# Reading an antibody interface with a bacterial cold-shock protein

The target is a bacterial cold-shock protein: MSKEQGVVKWFNDAKGFGFIQRETGEDVFVHFRAIQGEGYRSLKEGQAVEFVVTTGDKGLQAEEVTKL

The starting binder is an antibody Fv: VH: QVQLQQSGPRLVRPSQTLSLTCAISGDSVDANLVLWSWIRQSPSRGLEWLGRTFQAISWKNDYAVSVKSRITVNPDTSRNQFTLQLNSVTPEDTALYYCARDNFGLDKEDPSGLYYWGQGTLVTVSS VL: QSALTQPASVSGSPGQSITISCTGTSSDIGRFNEVNWYQQHPDKAPKVLLYEDNKRASGVSSRFSGSKSGNTASLTISGLQAEDQADYHCSSANGNMEAVFGGGTKLTVL

This is the structural model for those sequences.
Amino acid sequence: MSKEQGVVKWFNDAKGFGFIQRETGEDVFVHFRAIQGEGYRSLKEGQAVEFVVTTGDKGLQAEEVTKL
Amino acid sequence: QVQLQQSGPRLVRPSQTLSLTCAISGDSVDANLVLWSWIRQSPSRGLEWLGRTFQAISWKNDYAVSVKSRITVNPDTSRNQFTLQLNSVTPEDTALYYCARDNFGLDKEDPSGLYYWGQGTLVTVSS
Amino acid sequence: QSALTQPASVSGSPGQSITISCTGTSSDIGRFNEVNWYQQHPDKAPKVLLYEDNKRASGVSSRFSGSKSGNTASLTISGLQAEDQADYHCSSANGNMEAVFGGGTKLTVL
Repeated sequence: MSKEQGVVKWFNDAKGFGFIQRETGEDVFVHFRAIQGEGYRSLKEGQAVEFVVTTGDKGLQAEEVTKL
Repeated sequence: QVQLQQSGPRLVRPSQTLSLTCAISGDSVDANLVLWSWIRQSPSRGLEWLGRTFQAISWKNDYAVSVKSRITVNPDTSRNQFTLQLNSVTPEDTALYYCARDNFGLDKEDPSGLYYWGQGTLVTVSS
Repeated sequence: QSALTQPASVSGSPGQSITISCTGTSSDIGRFNEVNWYQQHPDKAPKVLLYEDNKRASGVSSRFSGSKSGNTASLTISGLQAEDQADYHCSSANGNMEAVFGGGTKLTVL
């Protein structure tokens, strides 16, 4: 597994998902359950994150998302 | 215009499964980033959000902690509908059940919130 | 038992202003949680009045306004009219990204 760094493009707290902008490549979907840590499982626009990209049925999604 | 039409039984015996269907017209259940939710309302508990299903890159579900062990919400793209299954019901599950469509809040014409609701189905759990 | 606390009932006379409060914990309603308000007439589904604390949904009169301070959101209805008699519900997202609702407030116009 190779981890990447990126920046949260947007995340909607009420709906529990958003997208991460990668350094290269297409944006990656993030569901709140993929966010590591306790407490608030949410992200903010512009937040630097580390994550693993996996391939889902219809595109790329982030797993093991850690705030930097 | 989006319309939600509910169907399902109005009487369910304790310990059985409550099953409801929400048929959609004017939109597609697999529309990208559109959330399809179930909410219930009772005099003692008020409004309670139960869970949702939505299509993004893959199908996702979110369930309220209070019912997570008993609930399933499934889309059906061939019939353009989504369903609620609530297992092991008790009289405390007696409520008026609604399906609803939630918008992501990024579209000026459909701001955030539960704008489209089904007509409601009163389900009584009783022997 | 509702995660958000609202008064069970409020009343006012036509032309007056009333305010309905909605209070929760910081994880259920605080500076980071957006609050929606719904109006519900008898035998009807709820209708969005306000979203994102103070923004009016399309077609909603400017008589409806919202605010939030600390862990308390408020809905204010000015120029009270008979058709405003309804139940009012607040909602937000909690720390688990679940939608949570207040217990509801019955508004009576006398």

The binding site lies across the target's strands, where Trp10, Phe17, Phe19, Phe29 and His31 form an aromatic surface. It is bordered by the target's Asp13–Lys15 loop, its Gly56–Gln61 stretch, and a helical segment carrying Phe32 and Arg33. Residues are numbered sequentially along each chain, rather than by an antibody convention. All structures and binding effects described here are computed estimates, and none has been tested in the laboratory.

## The aromatic surface and its borders

What happens when heavy-chain p.Leu33Thr/p.Phe104Leu puts smaller side chains into CDR-H1 and CDR-H3? The pair is predicted to destabilize the complex. In the starting design, both original residues rest against target Trp10 and Phe17, and heavy-chain Phe104 also meets target Lys15 and Asn12, forming a backbone hydrogen bond with the latter. The variant cannot be placed reliably on the target, so lost hydrophobic cover is only a possible explanation. Neither replacement is kept.

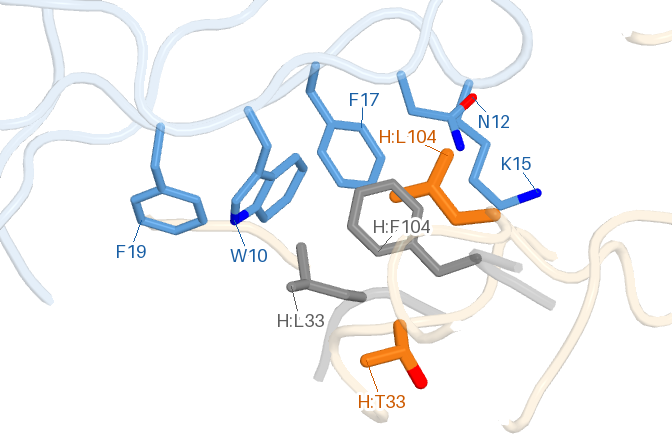
Heavy-chain p.Leu33Thr/p.Phe104Leu is laid onto the earlier pose, with old side chains in gray, new ones in orange, and target Trp10, Asn12, Lys15, Phe17 and Phe19 in blue. These views use one predicted model apiece and draw its polar contacts as dashes; the text goes by what most predictions agree on, which may be fewer bonds.

Does light-chain p.Met97Val, in CDR-L3, make a difference? Predicted binding is essentially unchanged. Methionine touches target Gly16, Phe32 and Ser42, while the shorter valine trades Ser42 for Lys15. Elsewhere, heavy-chain Phe104 loses its backbone hydrogen bond to target Asn12. Either nonpolar side chain seems acceptable here, and the starting design remains the best design so far.

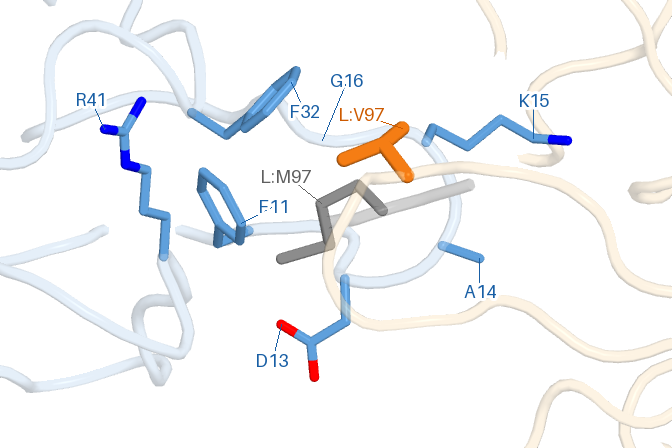
Light-chain p.Met97Val is shown near target Lys15, Gly16 and Phe32.

What if a CDR-H2 replacement joins it, giving heavy-chain p.Ile57Val/light-chain p.Met97Val? This variant is predicted to boost binding greatly. Heavy-chain Ile57 lies against target Phe29, Lys58, Gly59 and Leu60, with a backbone-to-backbone hydrogen bond to Lys58. Valine keeps that bond, adds one to the backbone of target Asp57, and packs against Gly56 and Gln61 in place of Lys58.

Light-chain Val97 makes the same contacts as when it was neutral alone, so the heavy-chain replacement probably drives the gain. Removing a methyl group may let the two backbones pair more closely. Both replacements are carried forward.

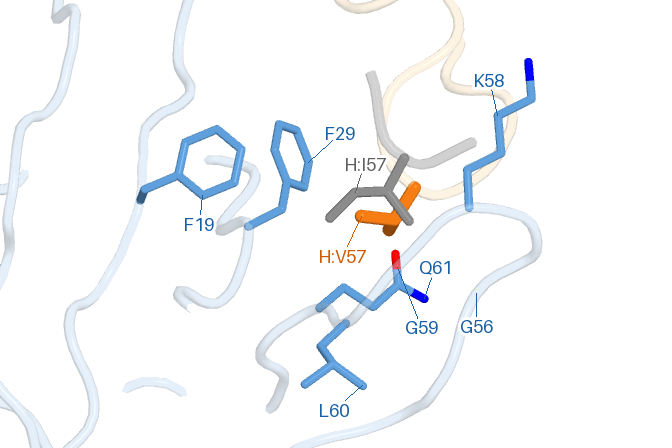
Heavy-chain p.Ile57Val appears with target Phe29, Gly56, Lys58, Gly59, Leu60 and Gln61.

How does the neighboring position respond to heavy-chain p.Ala56Gln? The predicted effect is strongly negative. Both side chains touch target Phe29, and light-chain Val97 even gains contact with target Ala14, so the contacts alone do not explain the result. A long polar amide may be costly to fit against an aromatic ring where a methyl group suffices. Alanine stays.

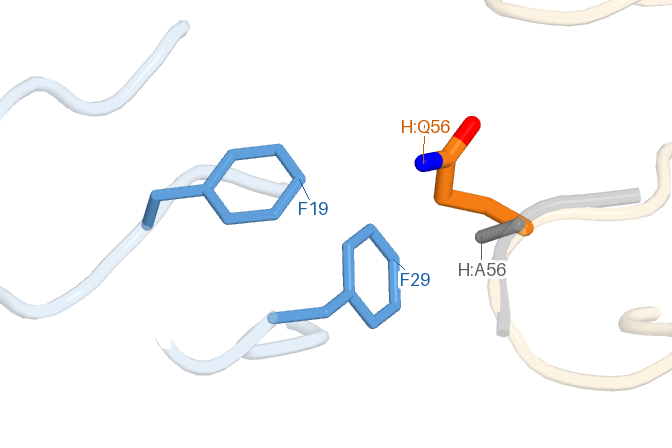
Heavy-chain p.Ala56Gln is drawn beside target Phe19 and Phe29.

What comes of making CDR-L1 and CDR-L3 more hydrophobic with light-chain p.Glu34Leu/p.Asn96Val? The variant is predicted to diminish binding and is set aside. Leucine keeps the glutamate's contact with target Ala14 and adds Asp13. Where asparagine only grazes target Phe32, valine settles against Gly16, Phe32 and Ser42. Heavy-chain Asn103 also gains a backbone hydrogen bond to target Lys15. These added contacts do not account for the decline, though polar residues may simply suit this border better.

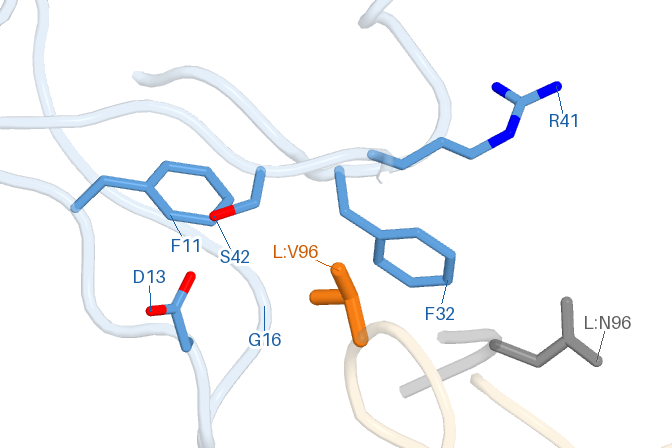
Light-chain p.Asn96Val is shown near target Gly16, Phe32 and Ser42, with the old binder laid onto the new pose.

Back in CDR-H2, how does heavy-chain p.Gln55Ser/p.Lys60Arg fare? It is predicted to destabilize the complex. Glutamine leans on target Lys58, whereas the shorter serine finds no lasting partner. Arginine preserves the lysine's packing against target Phe29 and hydrogen bond to Gln61, and adds a bond to the backbone of Leu60. Meanwhile, heavy-chain Asp62 loses its salt bridge to target Arg33. The losses plausibly outweigh the new bond, and the pair is dropped.

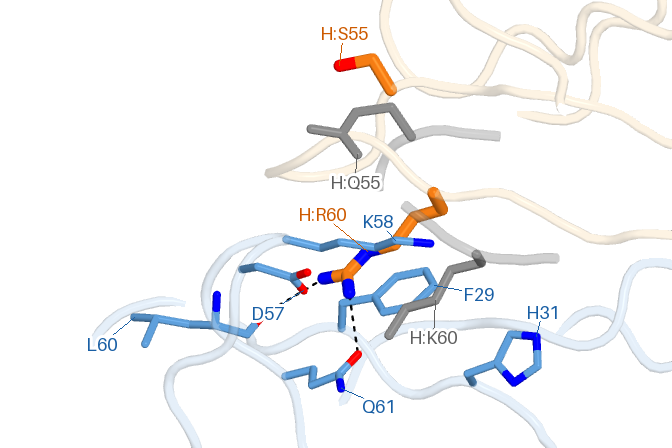
Heavy-chain p.Gln55Ser/p.Lys60Arg appears with target Phe29, Lys58, Leu60 and Gln61.

## CDR-H3 beside the target's Trp10 and Lys15

What does exchanging a ring for a small branched side chain do in heavy-chain p.Phe104Val? The predicted effect is positive, and this variant becomes the best design so far. Phenylalanine touches target Trp10, Asn12, Lys15 and Phe17, while valine touches only Phe17 in this model. The contacts offer no clear reason for the gain, although a compact residue might let the loop sit with less strain.

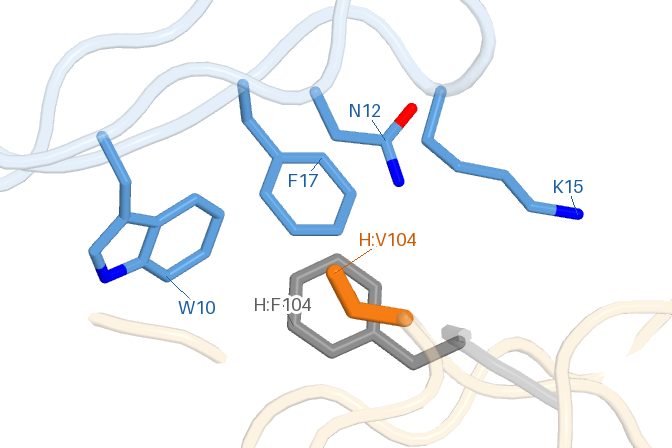
Heavy-chain p.Phe104Val is drawn with target Trp10, Asn12, Lys15 and Phe17.

And if two nearby side chains grow, through heavy-chain p.Asp102Glu/p.Leu106Phe? Together they are predicted to diminish binding, so neither is retained. Aspartate forms a salt bridge with target Lys15, but glutamate merely rests against it. Phenylalanine extends the leucine's contact with target Trp10 to Phe17, which heavy-chain Leu35 stops touching. Heavy-chain Val104 gains a backbone hydrogen bond to target Lys15, while heavy-chain Arg52 loses its bond to that residue's backbone. A disturbed polar network around the lysine is a plausible cause.

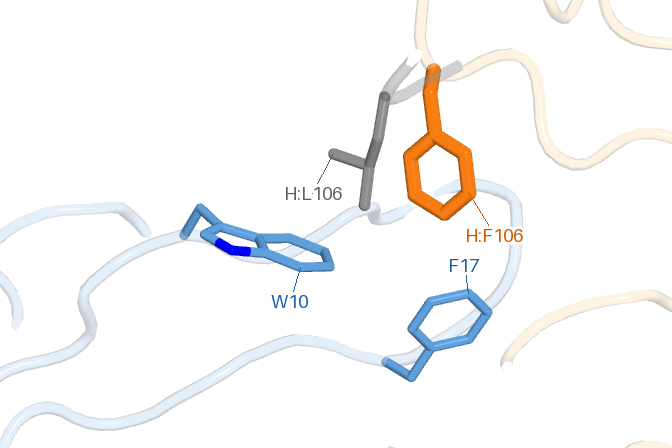
Heavy-chain p.Leu106Phe is shown beside target Trp10 and Phe17.

## The loops around the aromatic surface

What follows from heavy-chain p.Asp30Lys/light-chain p.Ala93Val, which reverses a charge in CDR-H1 and adds bulk in CDR-L3? The predicted effect is roughly neutral, leaving the best design so far in place. The aspartate's salt bridge to target Lys58 disappears, and the new lysine has no consistent contact. Valine, like alanine, touches target Ala14. The pose also shifts: CDR-H2 gains contact with target Phe19 but gives up packing against Lys58 and a backbone bond to Asp57. Gains and losses may cancel.

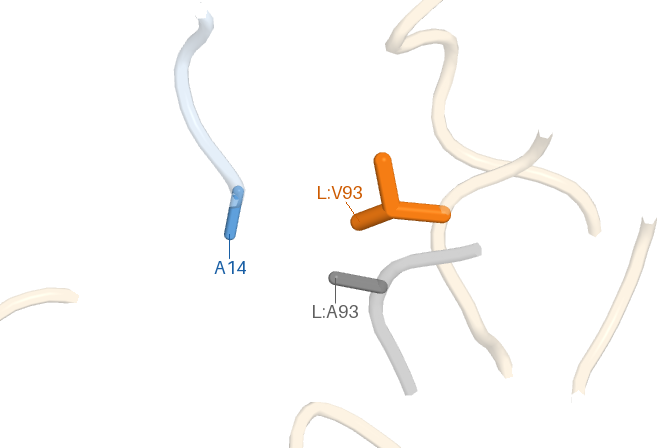
Light-chain p.Ala93Val is drawn next to target Ala14.

How do the valines introduced together respond to heavy-chain p.Val57Trp/light-chain p.Val97Leu? This variant is predicted to destabilize the complex severely. Heavy-chain Val57 pairs with the backbone of target Asp57 and Lys58 beside Phe29, and light-chain Val97 touches target Lys15 and Phe32. No dependable pose emerges for their replacements. Since light-chain position 97 tolerates the larger methionine, the bulky tryptophan is the likelier difficulty, but it is not tested alone. Both valines stay.

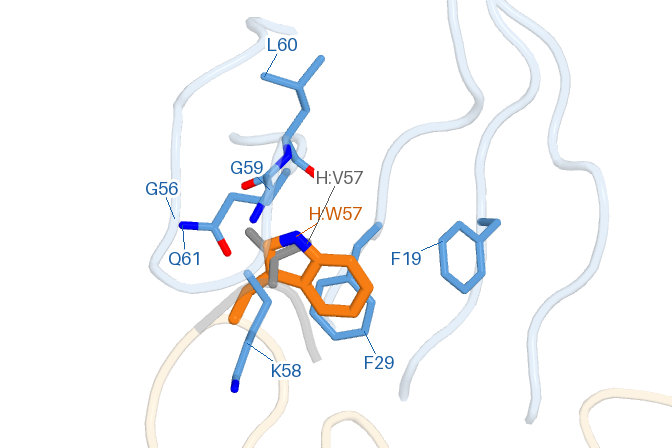
Heavy-chain p.Val57Trp appears among target Phe19, Phe29, Lys58, Leu60 and Gln61.

What if one ring is removed and another added, with heavy-chain p.Phe54Asn/light-chain p.Arg31Tyr? The predicted effect is sharply negative, and the variant is discarded. The CDR-H2 phenylalanine lies against target Phe17, while the CDR-L1 arginine forms a salt bridge with target Asp13 and touches Tyr40. The new binding arrangement is too uncertain to describe. Losing the aromatic contact, the charge pair, or both could be responsible.

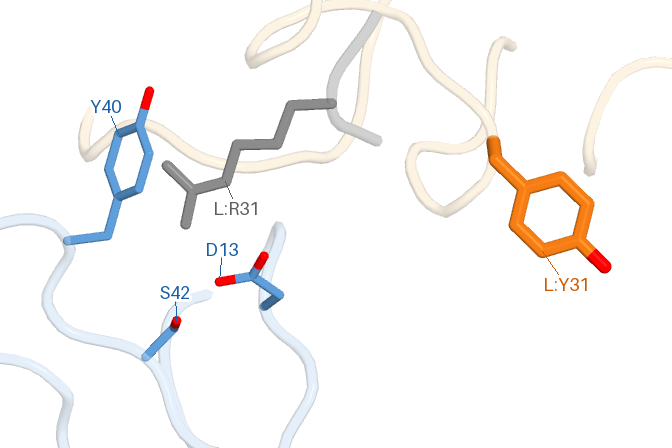
Light-chain p.Arg31Tyr is laid onto the earlier pose near target Asp13, Tyr40 and Ser42.

What does heavy-chain p.Asp102Glu/light-chain p.Val97Gly do around the target's Lys15 loop? It is predicted to diminish binding and is not adopted. Glutamate again fails to reproduce the aspartate's salt bridge to target Lys15, and glycine only brushes the patch around Lys15 and Phe32 that valine covers. Among other rearrangements, heavy-chain Arg52 again loses its hydrogen bond to the target backbone. The repetition suggests that length matters as well as charge at heavy-chain position 102, though neither variant isolates it.

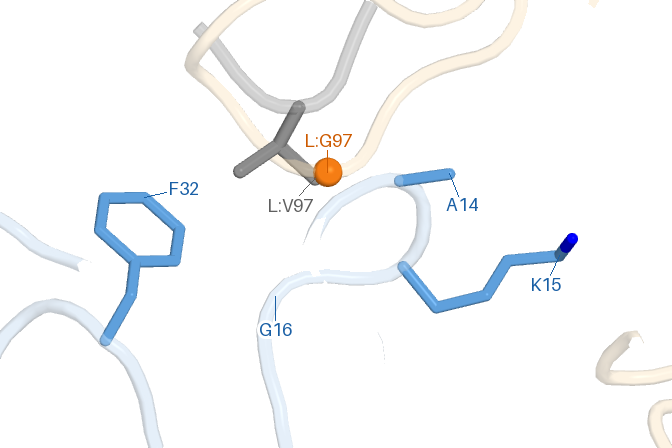
Light-chain p.Val97Gly is shown with target Ala14, Lys15, Gly16 and Phe32.

## Around the target's Phe29 and His31

How does heavy-chain p.Lys60Arg behave on its own? It is predicted to destabilize the complex, so lysine remains. Both residues touch target Phe29 and hydrogen-bond to Gln61, but arginine lacks the contact with His31 that lysine makes in the best design so far. Its broad charged tip may fit this spot less comfortably.

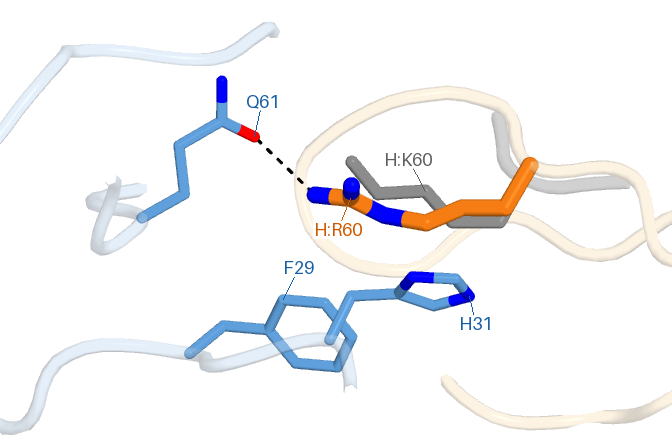
Heavy-chain p.Lys60Arg is drawn with target Phe29, His31 and Gln61.

What about adding a charge in CDR-H1 and removing one in CDR-H2, through heavy-chain p.Leu35Glu/p.Lys60Leu? The predicted effect is negative, and the pair is left behind. At position 35, glutamate gains a salt bridge to target Lys15 but loses the leucine's contact with Phe17. At position 60, leucine still touches target Phe29 and His31 but cannot supply the hydrogen bond to Gln61. The new charge pair may not repay these losses.

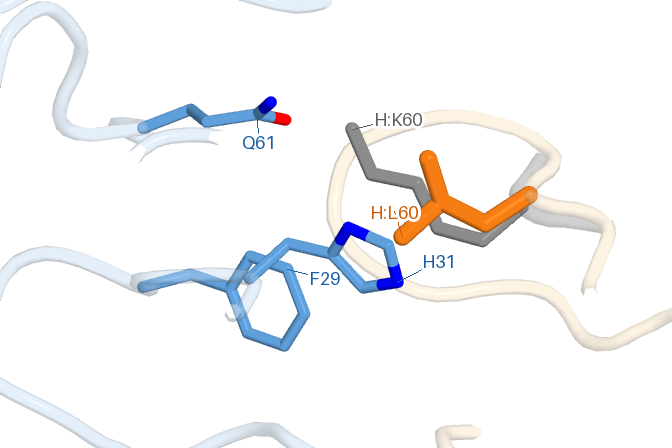
Heavy-chain p.Lys60Leu appears beside target Phe29, His31 and Gln61.

How does the aromatic surface receive a ring from CDR-H1, with heavy-chain p.Leu33Tyr? This replacement is predicted to diminish binding greatly. Leucine here contacts target Phe17 and Phe19, whereas tyrosine contacts Phe19 and Phe29, and heavy-chain Lys60 loses its own hold on Phe29. The larger side chain seems to abandon one partner and intrude on another's space. Leucine is kept.

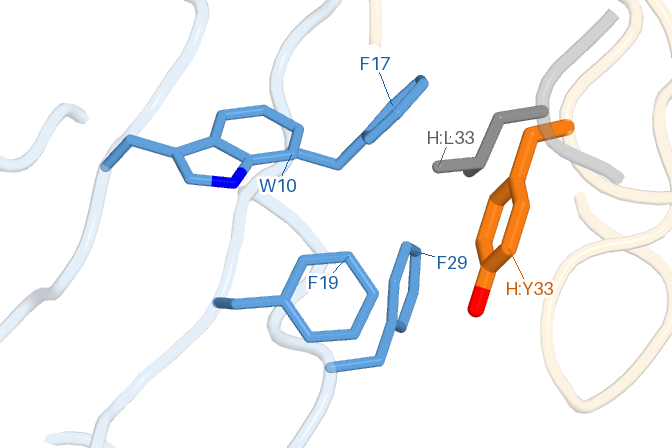
Heavy-chain p.Leu33Tyr is shown with target Trp10, Phe17, Phe19 and Phe29.

What happens when CDR-H2 gains a ring and CDR-L1 loses one, in heavy-chain p.Lys60Phe/light-chain p.Phe32Thr? The variant is predicted to stabilize the complex, and both replacements are kept. Heavy-chain Phe60 gives up the lysine's hydrogen bond but packs against target Phe29, His31 and Gln61. Light-chain Thr32 preserves contact with target Asp13 and Ala14, while light-chain Arg31 and Glu34 gain hydrogen bonds to the target's Asp13 backbone and Asn12, respectively. Heavy-chain Asp30 loses its salt bridge to target Lys58. The benefit could come from aromatic packing, a better-seated CDR-L1, or both.

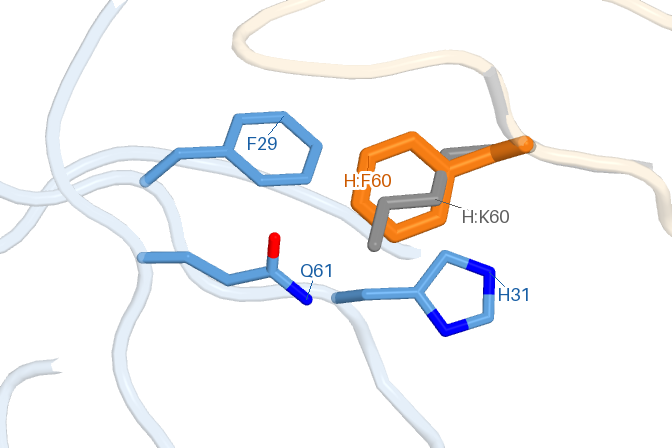
Heavy-chain p.Lys60Phe is drawn against target Phe29, His31 and Gln61.

## The whole interface

The best design overall combines heavy-chain p.Ile57Val/p.Lys60Phe/p.Phe104Val with light-chain p.Phe32Thr/p.Met97Val, and is predicted to bind far better than the start.

Its sequence is: VH: QVQLQQSGPRLVRPSQTLSLTCAISGDSVDANLVLWSWIRQSPSRGLEWLGRTFQAVSWFNDYAVSVKSRITVNPDTSRNQFTLQLNSVTPEDTALYYCARDNVGLDKEDPSGLYYWGQGTLVTVSS VL: QSALTQPASVSGSPGQSITISCTGTSSDIGRTNEVNWYQQHPDKAPKVLLYEDNKRASGVSSRFSGSKSGNTASLTISGLQAEDQADYHCSSANGNVEAVFGGGTKLTVL

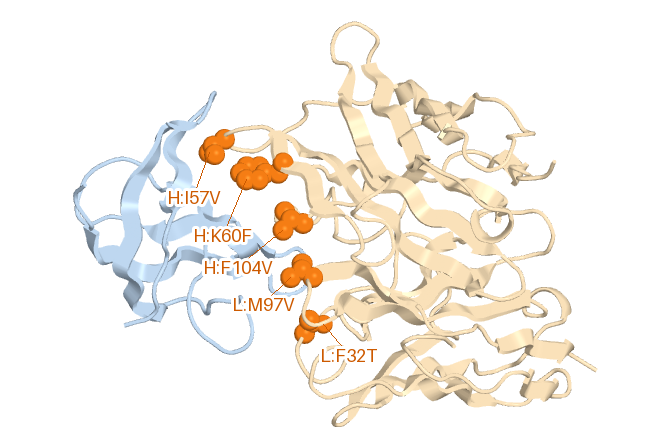
The final complex shows the target in pale blue and the binder in pale orange, with side chains that differ from the start as orange spheres.

The predictions favor covering this target's aromatic surface with nonpolar side chains of well-matched size. On the heavy chain, Leu33, Leu35, Val104 and Leu106 cover the patch around target Trp10 and Phe17, while Phe54, a small Ala56 and Phe60 surround target Phe29. Heavy-chain Val57 is linked to the largest gain, apparently by permitting backbone pairing with target Asp57 and Lys58.

At the borders, the favored design pairs heavy-chain Asp102 and Arg52 with target Lys15, and heavy-chain Asp62 with target His31 and Arg33. Polar light-chain Arg31, Thr32 and Glu34 meet target Asn12 through Ala14, and a nonpolar residue at light-chain position 97 rests against target Phe32.

The predictions argue most directly against tyrosine at heavy-chain position 33, glutamine at 56 and arginine at 60. Paired replacements also caution against a bulky residue at heavy-chain position 57 or a longer acid at 102. Across this site, they favor a side chain that fits over one that merely touches more of the target.